# Fitting an antibody to the N-terminal helix of an ArsR family regulator

A helix that mixes small and hydrophobic side chains with arginines poses a double chemical problem: a binder must cover the nonpolar surface closely while leaving the neighboring charges either paired or solvated. Such a helix lies at the N-terminus of this target, an ArsR family transcriptional regulator from Acetobacteraceae.

Target sequence: MSSAVRRALLEDRRWFVLDAIAQMADRRLNADIILMILRNMGRPAGVDDIREDLEHLEREGCVTLERMNVSPGRSLWVATLTAEGLQVRDNTREVPGVALRRPL

Starting antibody Fv: VH: EVQLVQSGAEVKKPGESLKISCKGSGYIFTNGVIGWVRQMPGKGLEWMGMIFVLLSVTRYSPSFQGQVTISADKSITTAYLQWSSLKASDTAMYYCARLFDLFTDDPDMPWGQGTLVTVSS VL: DIVMTQTPLSSPVTLGQPASISCRSSQSLLDSDGDNELSWLQQRPGQPPRLLIYKGSNRLSGVPDRFSGSGAGTDFTLKISRVEAEDVGVYYCMQSDYLPLTFGGGTKVEIK

Here is the predicted structure of the unmutated complex.
């Protein structure tokens, strides 16, 4: 798979990460549920992929992350969508590494 | 065997709409990334854009963004390139190609036979 | 956008002699996996393009071994060790490291 295709897939996946969080009433969602939602859409992803996406989105100001150690060797990551992240999901703001999804 | 078969040559007038097709067979169509490439008479190759069929996601070259629409119909394993209003400068050969496969290590890049579009008064 | 510069524009070659085509990119095509995202295509007269070489140096199955690709980063070469009549056509390099995908301007190989 070429690097251009890999980057395009990554950018599109990150948009869907934002979309999954945005659909929650409180705009909060844990990473394991985000992963399940993406897999149910037929998107190939692992937990490390979602965590990398969330860290990128945090760096760009699109989400805030809470990381809680719930047992030895297990953490729970909870993402909360920011106003800026919602703008990126809605295509009214651009950030590096996240796709623009044009409305119909 | 992977094949891409394009619709036939078109002769059109400026301002007319056009939709040309690229039918794929011999592979899992939804795994494909289908690209469209323009070749103006006597000129080189230009990437116009591509569609991730599985995701229904399109990416366009900046030179073609807003000029054409790329789409696909999974039920008939067909990708499309369309114009809402043709210009004489759209006269060219148009190729589809399966540029990439999302899930296999298949390095091959099968191309369609091309569709000649002629736009003149 | 990554600019791809091919030389020569035209390469007239005596049958049975070697041909060498250069492609230079405006930035490195080496990706994080150590792969060069550079392909070589052949377009015979009246035909669609076909893939010869992928990732800089890998020959596609069914492509004659007289075709070889070499180079890395920004500087790539396609060689035909002994040009045959069926090798007449235009050769393009293509980068697939960043969108938009971009092609070199083409090199016409012809028998003199």
């Amino acid at each position: 798979m070429s690097s251009a295709v890999r980057r395009a897939l990554l950018e599109d996946r990150r948009w869907f990460v934002l979309d999954a969080i945005a659909q929650m009433a409180d705009r909060r969602l844990n990473a394991d549920i985000i992963l399940m939602i993406l897999r149910n859409m037929g998107r190939p992803a692992g937990v490390d992929d979602i965590r990398e996406d969330l860290e990128h989105l945090e760096r760009e100001g699109c989400v805030t992350l809470e990381r809680m150690n719930v047992s030895p060797g297990r953490s729970l990551w909870v993402a909360t969508l920011t106003a800026e992240g919602l703008q990126v999901r809605d295509n009214t703001r651009e950030v590096p590494g996240v796709a623009l999804r044009r409305p119909l | 065997e992977v094949q891409l078969v394009q619709s036939g040559a078109e002769v059109k007038k400026p301002g007319e709409s056009l939709k040309i097709s690229c039918k794929g067979s011999g592979y899992i169509f939804t795994n494909g990334v289908i690209g469209w490439v323009r070749q103006m008479p006597g000129k080189g190759l230009e990437w116009m854009g591509m569609i991730f069929v599985l995701l229904s996601v399109t990416r366009y070259s900046p030179s073609f963004q807003g000029q054409v629409t790329i789409s696909a119909d999974k039920s008939i394993t067909t990708a499309y390139l369309q114009w809402s209003s043709l210009k004489a400068s759209d006269t060219a050969m148009y190729y589809c190609a399966r540029l990439f496969d999302l899930f296999t290590d298949d390095p091959d890049m099968p191309w369609g036979q091309g569709t000649l579009v002629t736009v003149s008064s | 956008d990554i600019v791809m510069t091919q030389t020569p524009l035209s390469s007239p070659v005596t049958l049975g002699q070697p041909a060498s085509i250069s492609c230079r990119s405006s930035q490195s095509l080496l990706d994080s996996d150590g792969d060069n995202e550079l392909s070589w295509l052949q377009q015979r007269p009246g035909q669609p393009p076909r893939l010869l070489i992928y990732k800089g140096s890998n020959r596609l199955s069914g492509v004659p071994d007289r075709f070889s690709g070499s180079g890395a980063g920004t500087d790539f070469t396609l060689k035909i060790s002994r040009v045959e009549a069926e090798d007449v056509g235009v050769y393009y390099c293509m980068q697939s490291d960043y969108l938009p995908l971009t092609f070199g301007g083409g090199t016409k190989v012809e028998i003199k």

Heavy-chain and light-chain residues carry the prefixes H: and L:, and target residues have none. Numbering is sequential along each chain and follows no antibody scheme. All structures, and all effects on binding, were computed rather than measured.

In the starting model, the light chain met S2, S3, A4, R6 and R7, while the heavy chain covered V5, A8 and L9 and reached a target loop at R43. Each design was made from the baseline, the best sequence up to that point, and compared with it.

## CDR-L3 and the start of the helix

Design 1, H:L102->I/L:Y98->K, was predicted to be severely damaging. In the baseline, H:L102 of CDR-H3 lay against L9, and L:Y98 of CDR-L3 lay along R7 and hydrogen-bonded to it. The variant could not be placed reliably on the target. Lysine near R7 might be repelled, but the effects of the two mutations could not be separated.

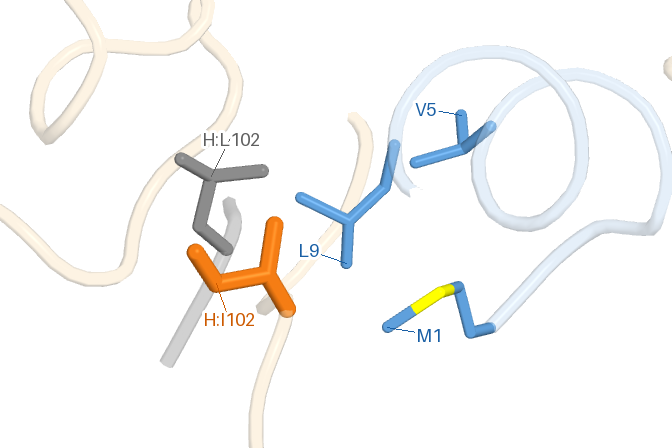
H:L102->I near M1, V5 and L9, with the old side chain gray, the new one orange and target residues blue. Throughout, dashed lines are the polar contacts of just the one model drawn; the description keeps to bonds found in a majority of the models.

Design 2, L:D97->E, was predicted to be tolerated without benefit, so the baseline stood. The aspartate had hydrogen-bonded to S3 and formed a salt bridge with R7. With the longer glutamate the pose shifted, preserving the backbone bond to A4 and engaging S3 more closely but giving up R7. Gains and losses elsewhere apparently balanced as well.

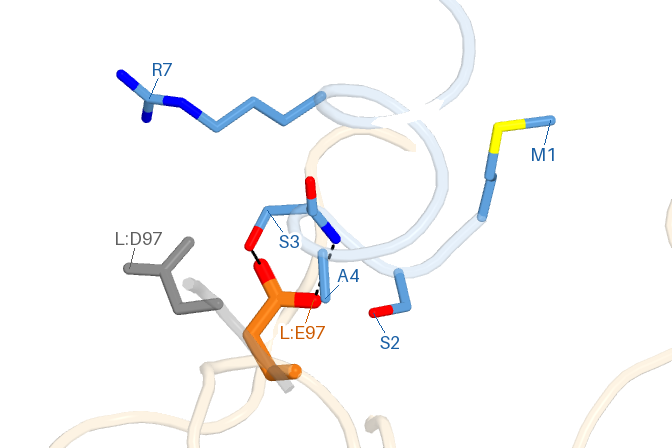
L:D97->E with target residues M1, S2, S3, A4 and R7.

Design 3 combined L:Y98->L/L:L101->I and was expected to hurt binding greatly. No dependable model of the complex emerged. Because L:L101 had only grazed A4, removal of the aromatic ring beside R7 was a plausible cause, although isoleucine could also have disturbed the loop.

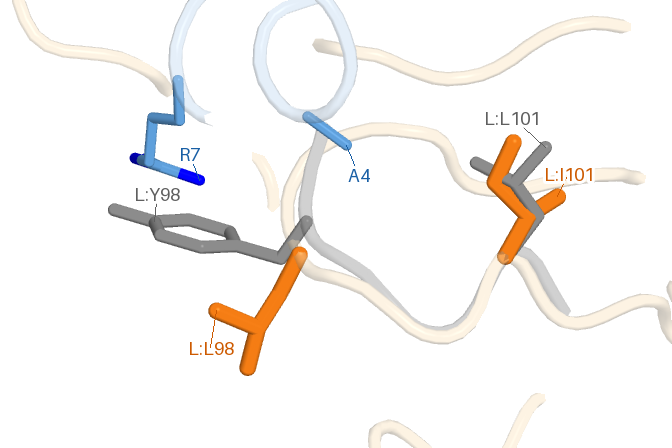
L:Y98->L/L:L101->I with target residues A4 and R7.

For design 4, H:L55->I/L:L101->D, the prediction was a strongly destabilized complex. H:L55 had rested against R43, and the new contacts could not be established. Placing a carboxylate near the methyl group of A4 may have carried a desolvation cost, but neither mutation was tested alone.

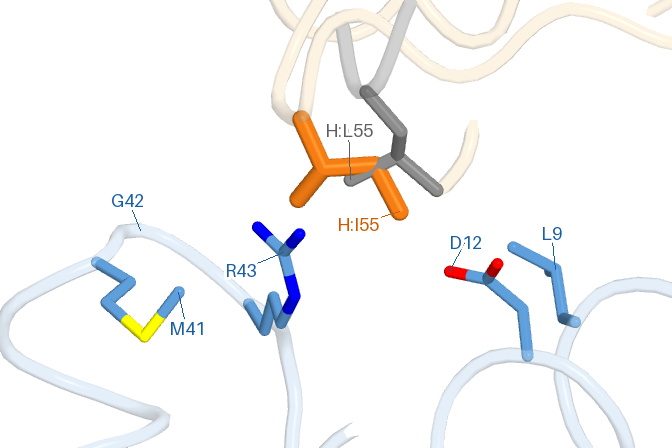
H:L55->I with target residues L9, D12, M41, G42 and R43.

The single mutation of design 5, L:S96->L, was predicted to be highly damaging. This CDR-L3 serine had formed backbone-to-backbone hydrogen bonds with S3 and A4. Leucine has the same backbone groups, so its side chain may have prevented their approach, though the variant gave no trustworthy pose to confirm this. The starting sequence remained the baseline.

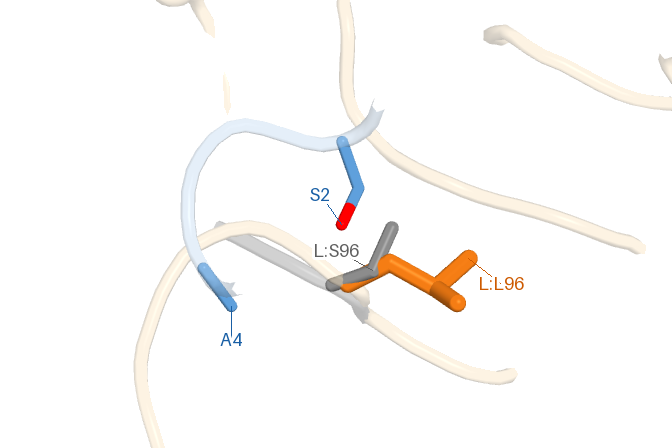
L:S96->L, laid onto the baseline pose, with target residues S2 and A4.

## CDR-H2 and the polar contacts of the light chain

Design 6, H:F52->I, was predicted to stabilize the complex and became the baseline. The CDR-H2 phenylalanine had spanned V5, A8 and L9, whereas isoleucine contacted only L9. Meanwhile, H:V33 came against V5 and H:L102 eased away from L9. The smaller side chain may have let the helix settle more comfortably against the heavy chain.

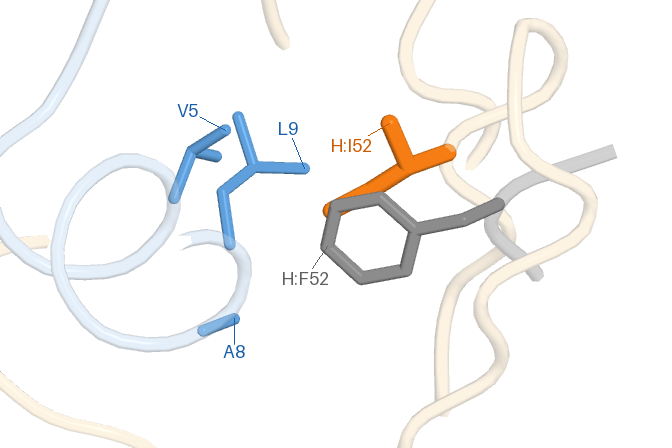
H:F52->I with target residues V5, A8 and L9.

In design 7, L:E37->Q was expected to make little difference and was not kept. Glutamine preserved this CDR-L1 position's packing against S2 and S3, but hydrogen bonds to S3 were lost both here and from L:D31. Such bonds may contribute little overall when water can satisfy the same groups.

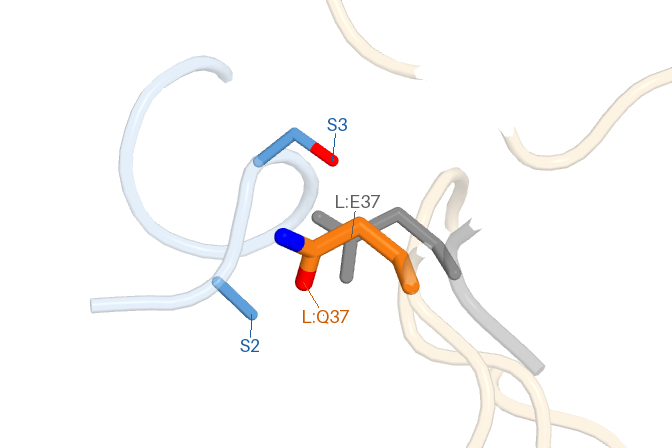
L:E37->Q with target residues S2 and S3.

Design 8, H:V57->N/L:S96->L, was predicted to destabilize the complex severely. H:V57 had contacted D12, and L:S96 had bonded to the backbone of A4; the variant's binding geometry was uncertain. Since L:S96->L had been damaging alone, this result said little about the asparagine.

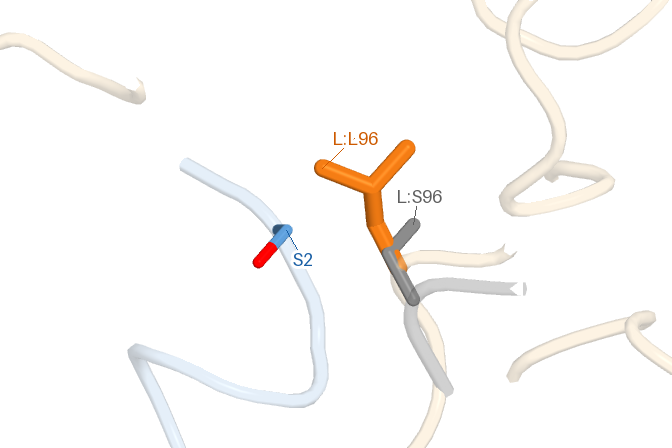
L:S96->L with target residue S2.

Design 9, H:V57->L/H:R59->K, was expected to help, and both CDR-H2 mutations joined H:F52->I in the baseline. Leucine maintained the contact with D12, and lysine stayed against A8 without the arginine's hydrogen bond to that residue's backbone. These contacts did not explain the gain, which could be credited only to the pair.

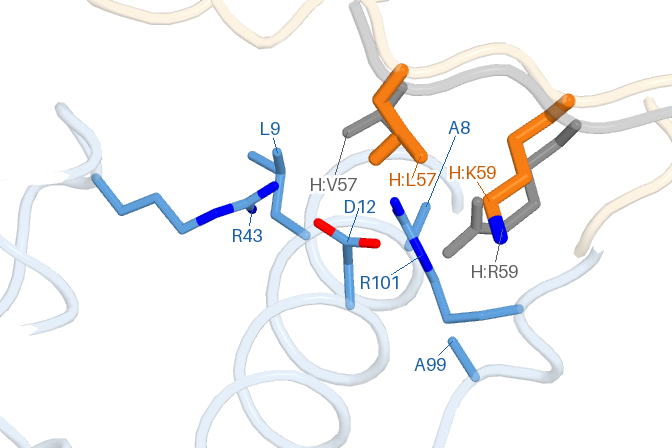
H:V57->L/H:R59->K with target residues A8, L9, D12, R43, A99 and R101.

## The loops around the target's N-terminus

Design 10, H:L102->F/L:L101->M, was predicted to be very damaging. Phenylalanine pressed against M1 and L9, which leucine had only skimmed, while the methionine made glancing contacts with S2, A4 and V5. Nearby H:F100 left S2 and V5 for M1. Crowding may have displaced it, with either mutation or both responsible.

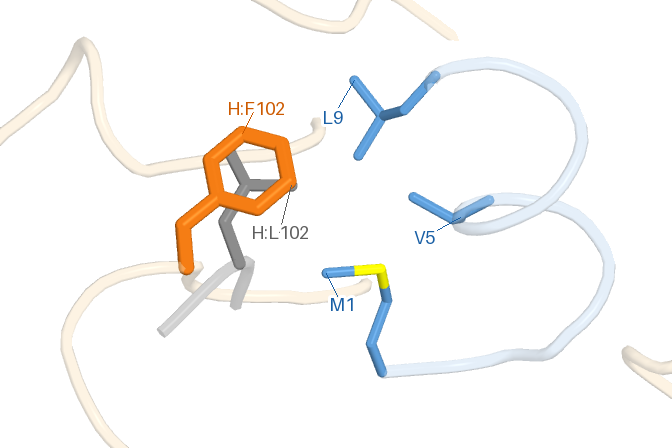
H:L102->F with target residues M1, V5 and L9.

In design 11, L:E37->Q/L:Y98->W was predicted to be neutral and was not carried forward. Glutamine stayed against S2 and S3, now hydrogen-bonding to the S3 backbone. Tryptophan lay along R7 without the tyrosine's hydrogen bond. An aromatic face therefore seemed sufficient there, although new contacts, including a salt bridge from L:D31 to R6, may have compensated.

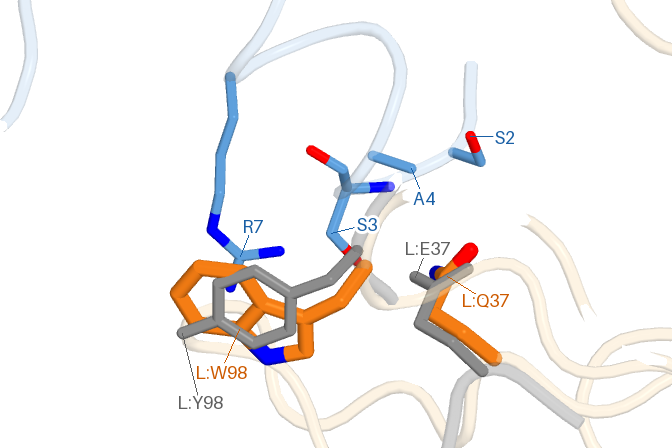
L:E37->Q/L:Y98->W with target residues S2, S3, A4 and R7.

Design 12, L:S96->Y, was predicted to be tolerated, leaving the baseline unchanged. Tyrosine kept the backbone bond to A4 and added packing and a hydrogen bond from its own backbone to S2, while L:D31 and L:Y98 lost their hydrogen bonds to S3 and R7, respectively. Size alone thus could not explain leucine's effect at this position; a flat ring may fit where a branched side chain does not.

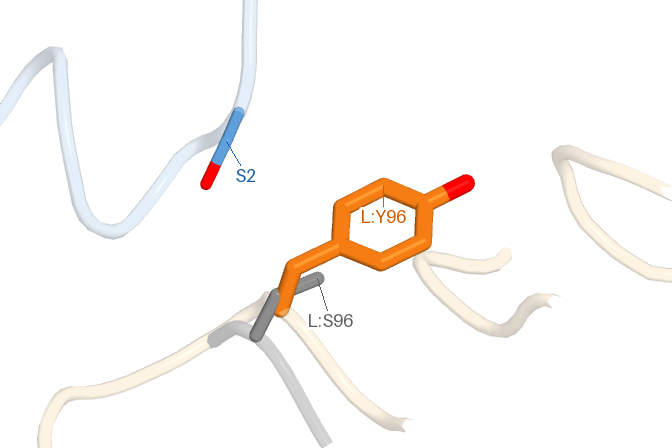
L:S96->Y with target residue S2.

Design 13 paired L:D31->H/L:S96->L and was expected to hurt. Histidine touched S3 without the aspartate's hydrogen bond, and the leucine backbone bonded to S2 instead of A4. L:E37 lost its hold on S3, and L:D97 gained bonds to S3 but lost its salt bridge with R7. This rearrangement was consistent with a poor fit for leucine, though histidine's share was unknown.

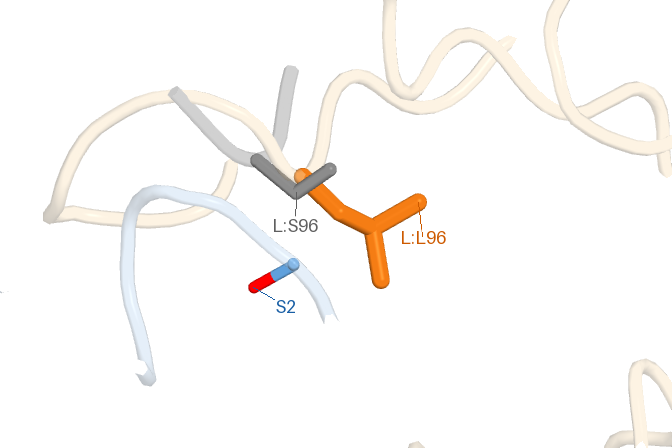
L:S96->L beside S2 of the target.

Design 14, H:F100->N/L:L99->E, was expected neither to help nor to hurt and was set aside. In CDR-H3, asparagine replaced the ring's packing against S2 and V5 with a hydrogen bond to S2 and contact with M1, which H:L102 also reached. In CDR-L3, glutamate only brushed A4, where leucine had fitted closely. A gain and a loss may have cancelled.

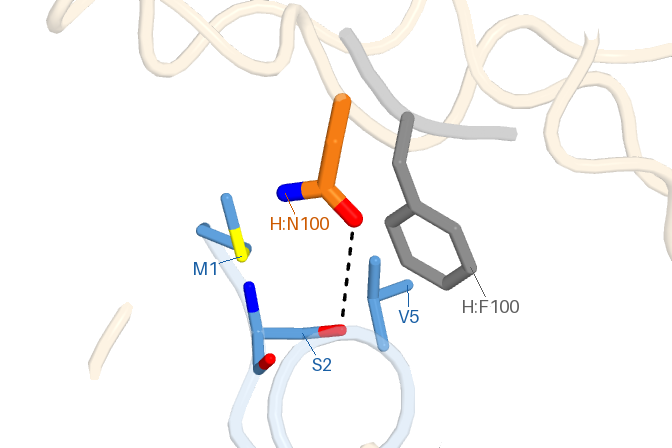
H:F100->N with target residues M1, S2 and V5.

Design 15, H:F100->N/L:Y98->F, was predicted to be advantageous, and both mutations entered the baseline. Asparagine again hydrogen-bonded to S2, and H:L102 again met M1. Phenylalanine kept a ring against R7 while losing the hydrogen bond. The contrast with design 14 suggested that retaining L:L99, introducing L:F98, or both mattered, but it did not isolate the asparagine's contribution.

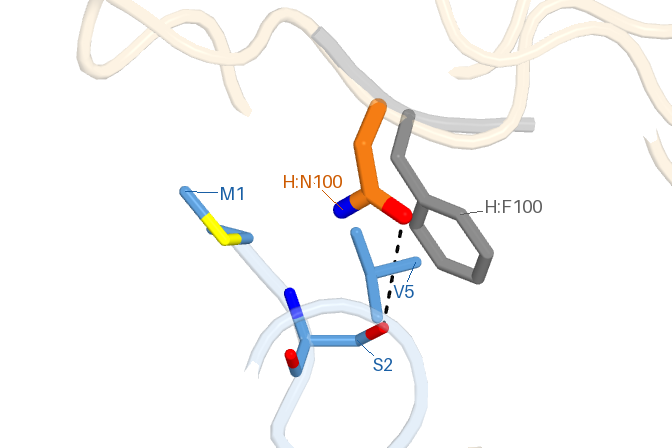
H:F100->N beside M1, S2 and V5 of the target.

In design 16, H:V33->W was predicted to destabilize the complex greatly. Both side chains at this CDR-H1 position contacted V5, but with tryptophan H:F103 lost contact with P44, and H:N100 gained contact with M1. The bulky indole may have wedged against the helix and lifted CDR-H3 from the target loop.

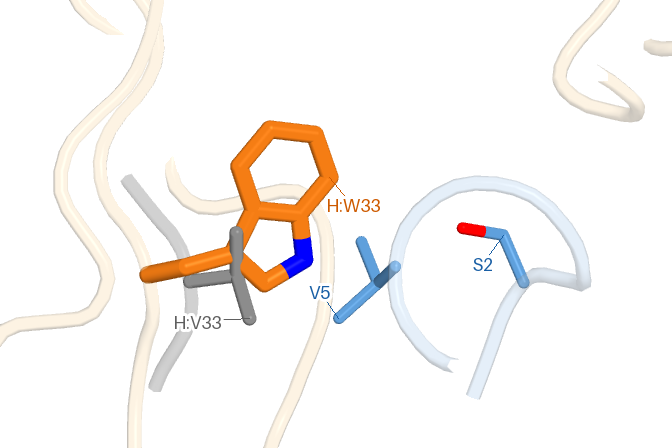
H:V33->W with target residues S2 and V5.

## The interface as a whole

The best sequence was design 15, carrying H:F52->I/H:V57->L/H:R59->K/H:F100->N/L:Y98->F. Its interface was modelled with confidence, and it was predicted to bind far better than the starting antibody.

Final sequence: VH: EVQLVQSGAEVKKPGESLKISCKGSGYIFTNGVIGWVRQMPGKGLEWMGMIIVLLSLTKYSPSFQGQVTISADKSITTAYLQWSSLKASDTAMYYCARLNDLFTDDPDMPWGQGTLVTVSS VL: DIVMTQTPLSSPVTLGQPASISCRSSQSLLDSDGDNELSWLQQRPGQPPRLLIYKGSNRLSGVPDRFSGSGAGTDFTLKISRVEAEDVGVYYCMQSDFLPLTFGGGTKVEIK

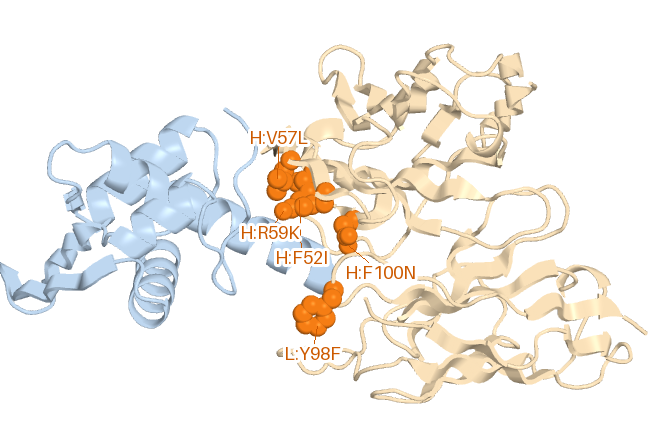
The final complex, with the target pale blue, the binder pale orange and side chains that differ from the start as orange spheres.

At the start of the helix, the predictions favored a largely polar surface. The backbones of L:S96 and L:D97 bonded to A4, the carboxylates of L:D33 and L:D97 paired with R6 and R7, and L:D31, L:E37 and H:N100 met the target's serines. There was some latitude, since L:E37->Q and L:D97->E were tolerated. R7 appeared to suit an aromatic neighbor such as L:F98, with no need for a hydroxyl, while L:L99 covered A4.

Along the rest of the helix, the predictions favored moderately sized aliphatic side chains: H:V33 and H:M50 against V5, H:I52 against L9, H:L57 against D12 and nearby R102, and the long side chain of H:K59 against A8. H:L102 covered M1, and hydrophobic H:L54, H:L55 and H:F103 met the loop at R43 and P44.

The clearest changes to avoid were H:V33->W and L:S96->L. With less certainty, because the mutations came in pairs, the predictions also argued against a nonaromatic residue at light-chain position 98 and against replacing L:L101 or H:L102.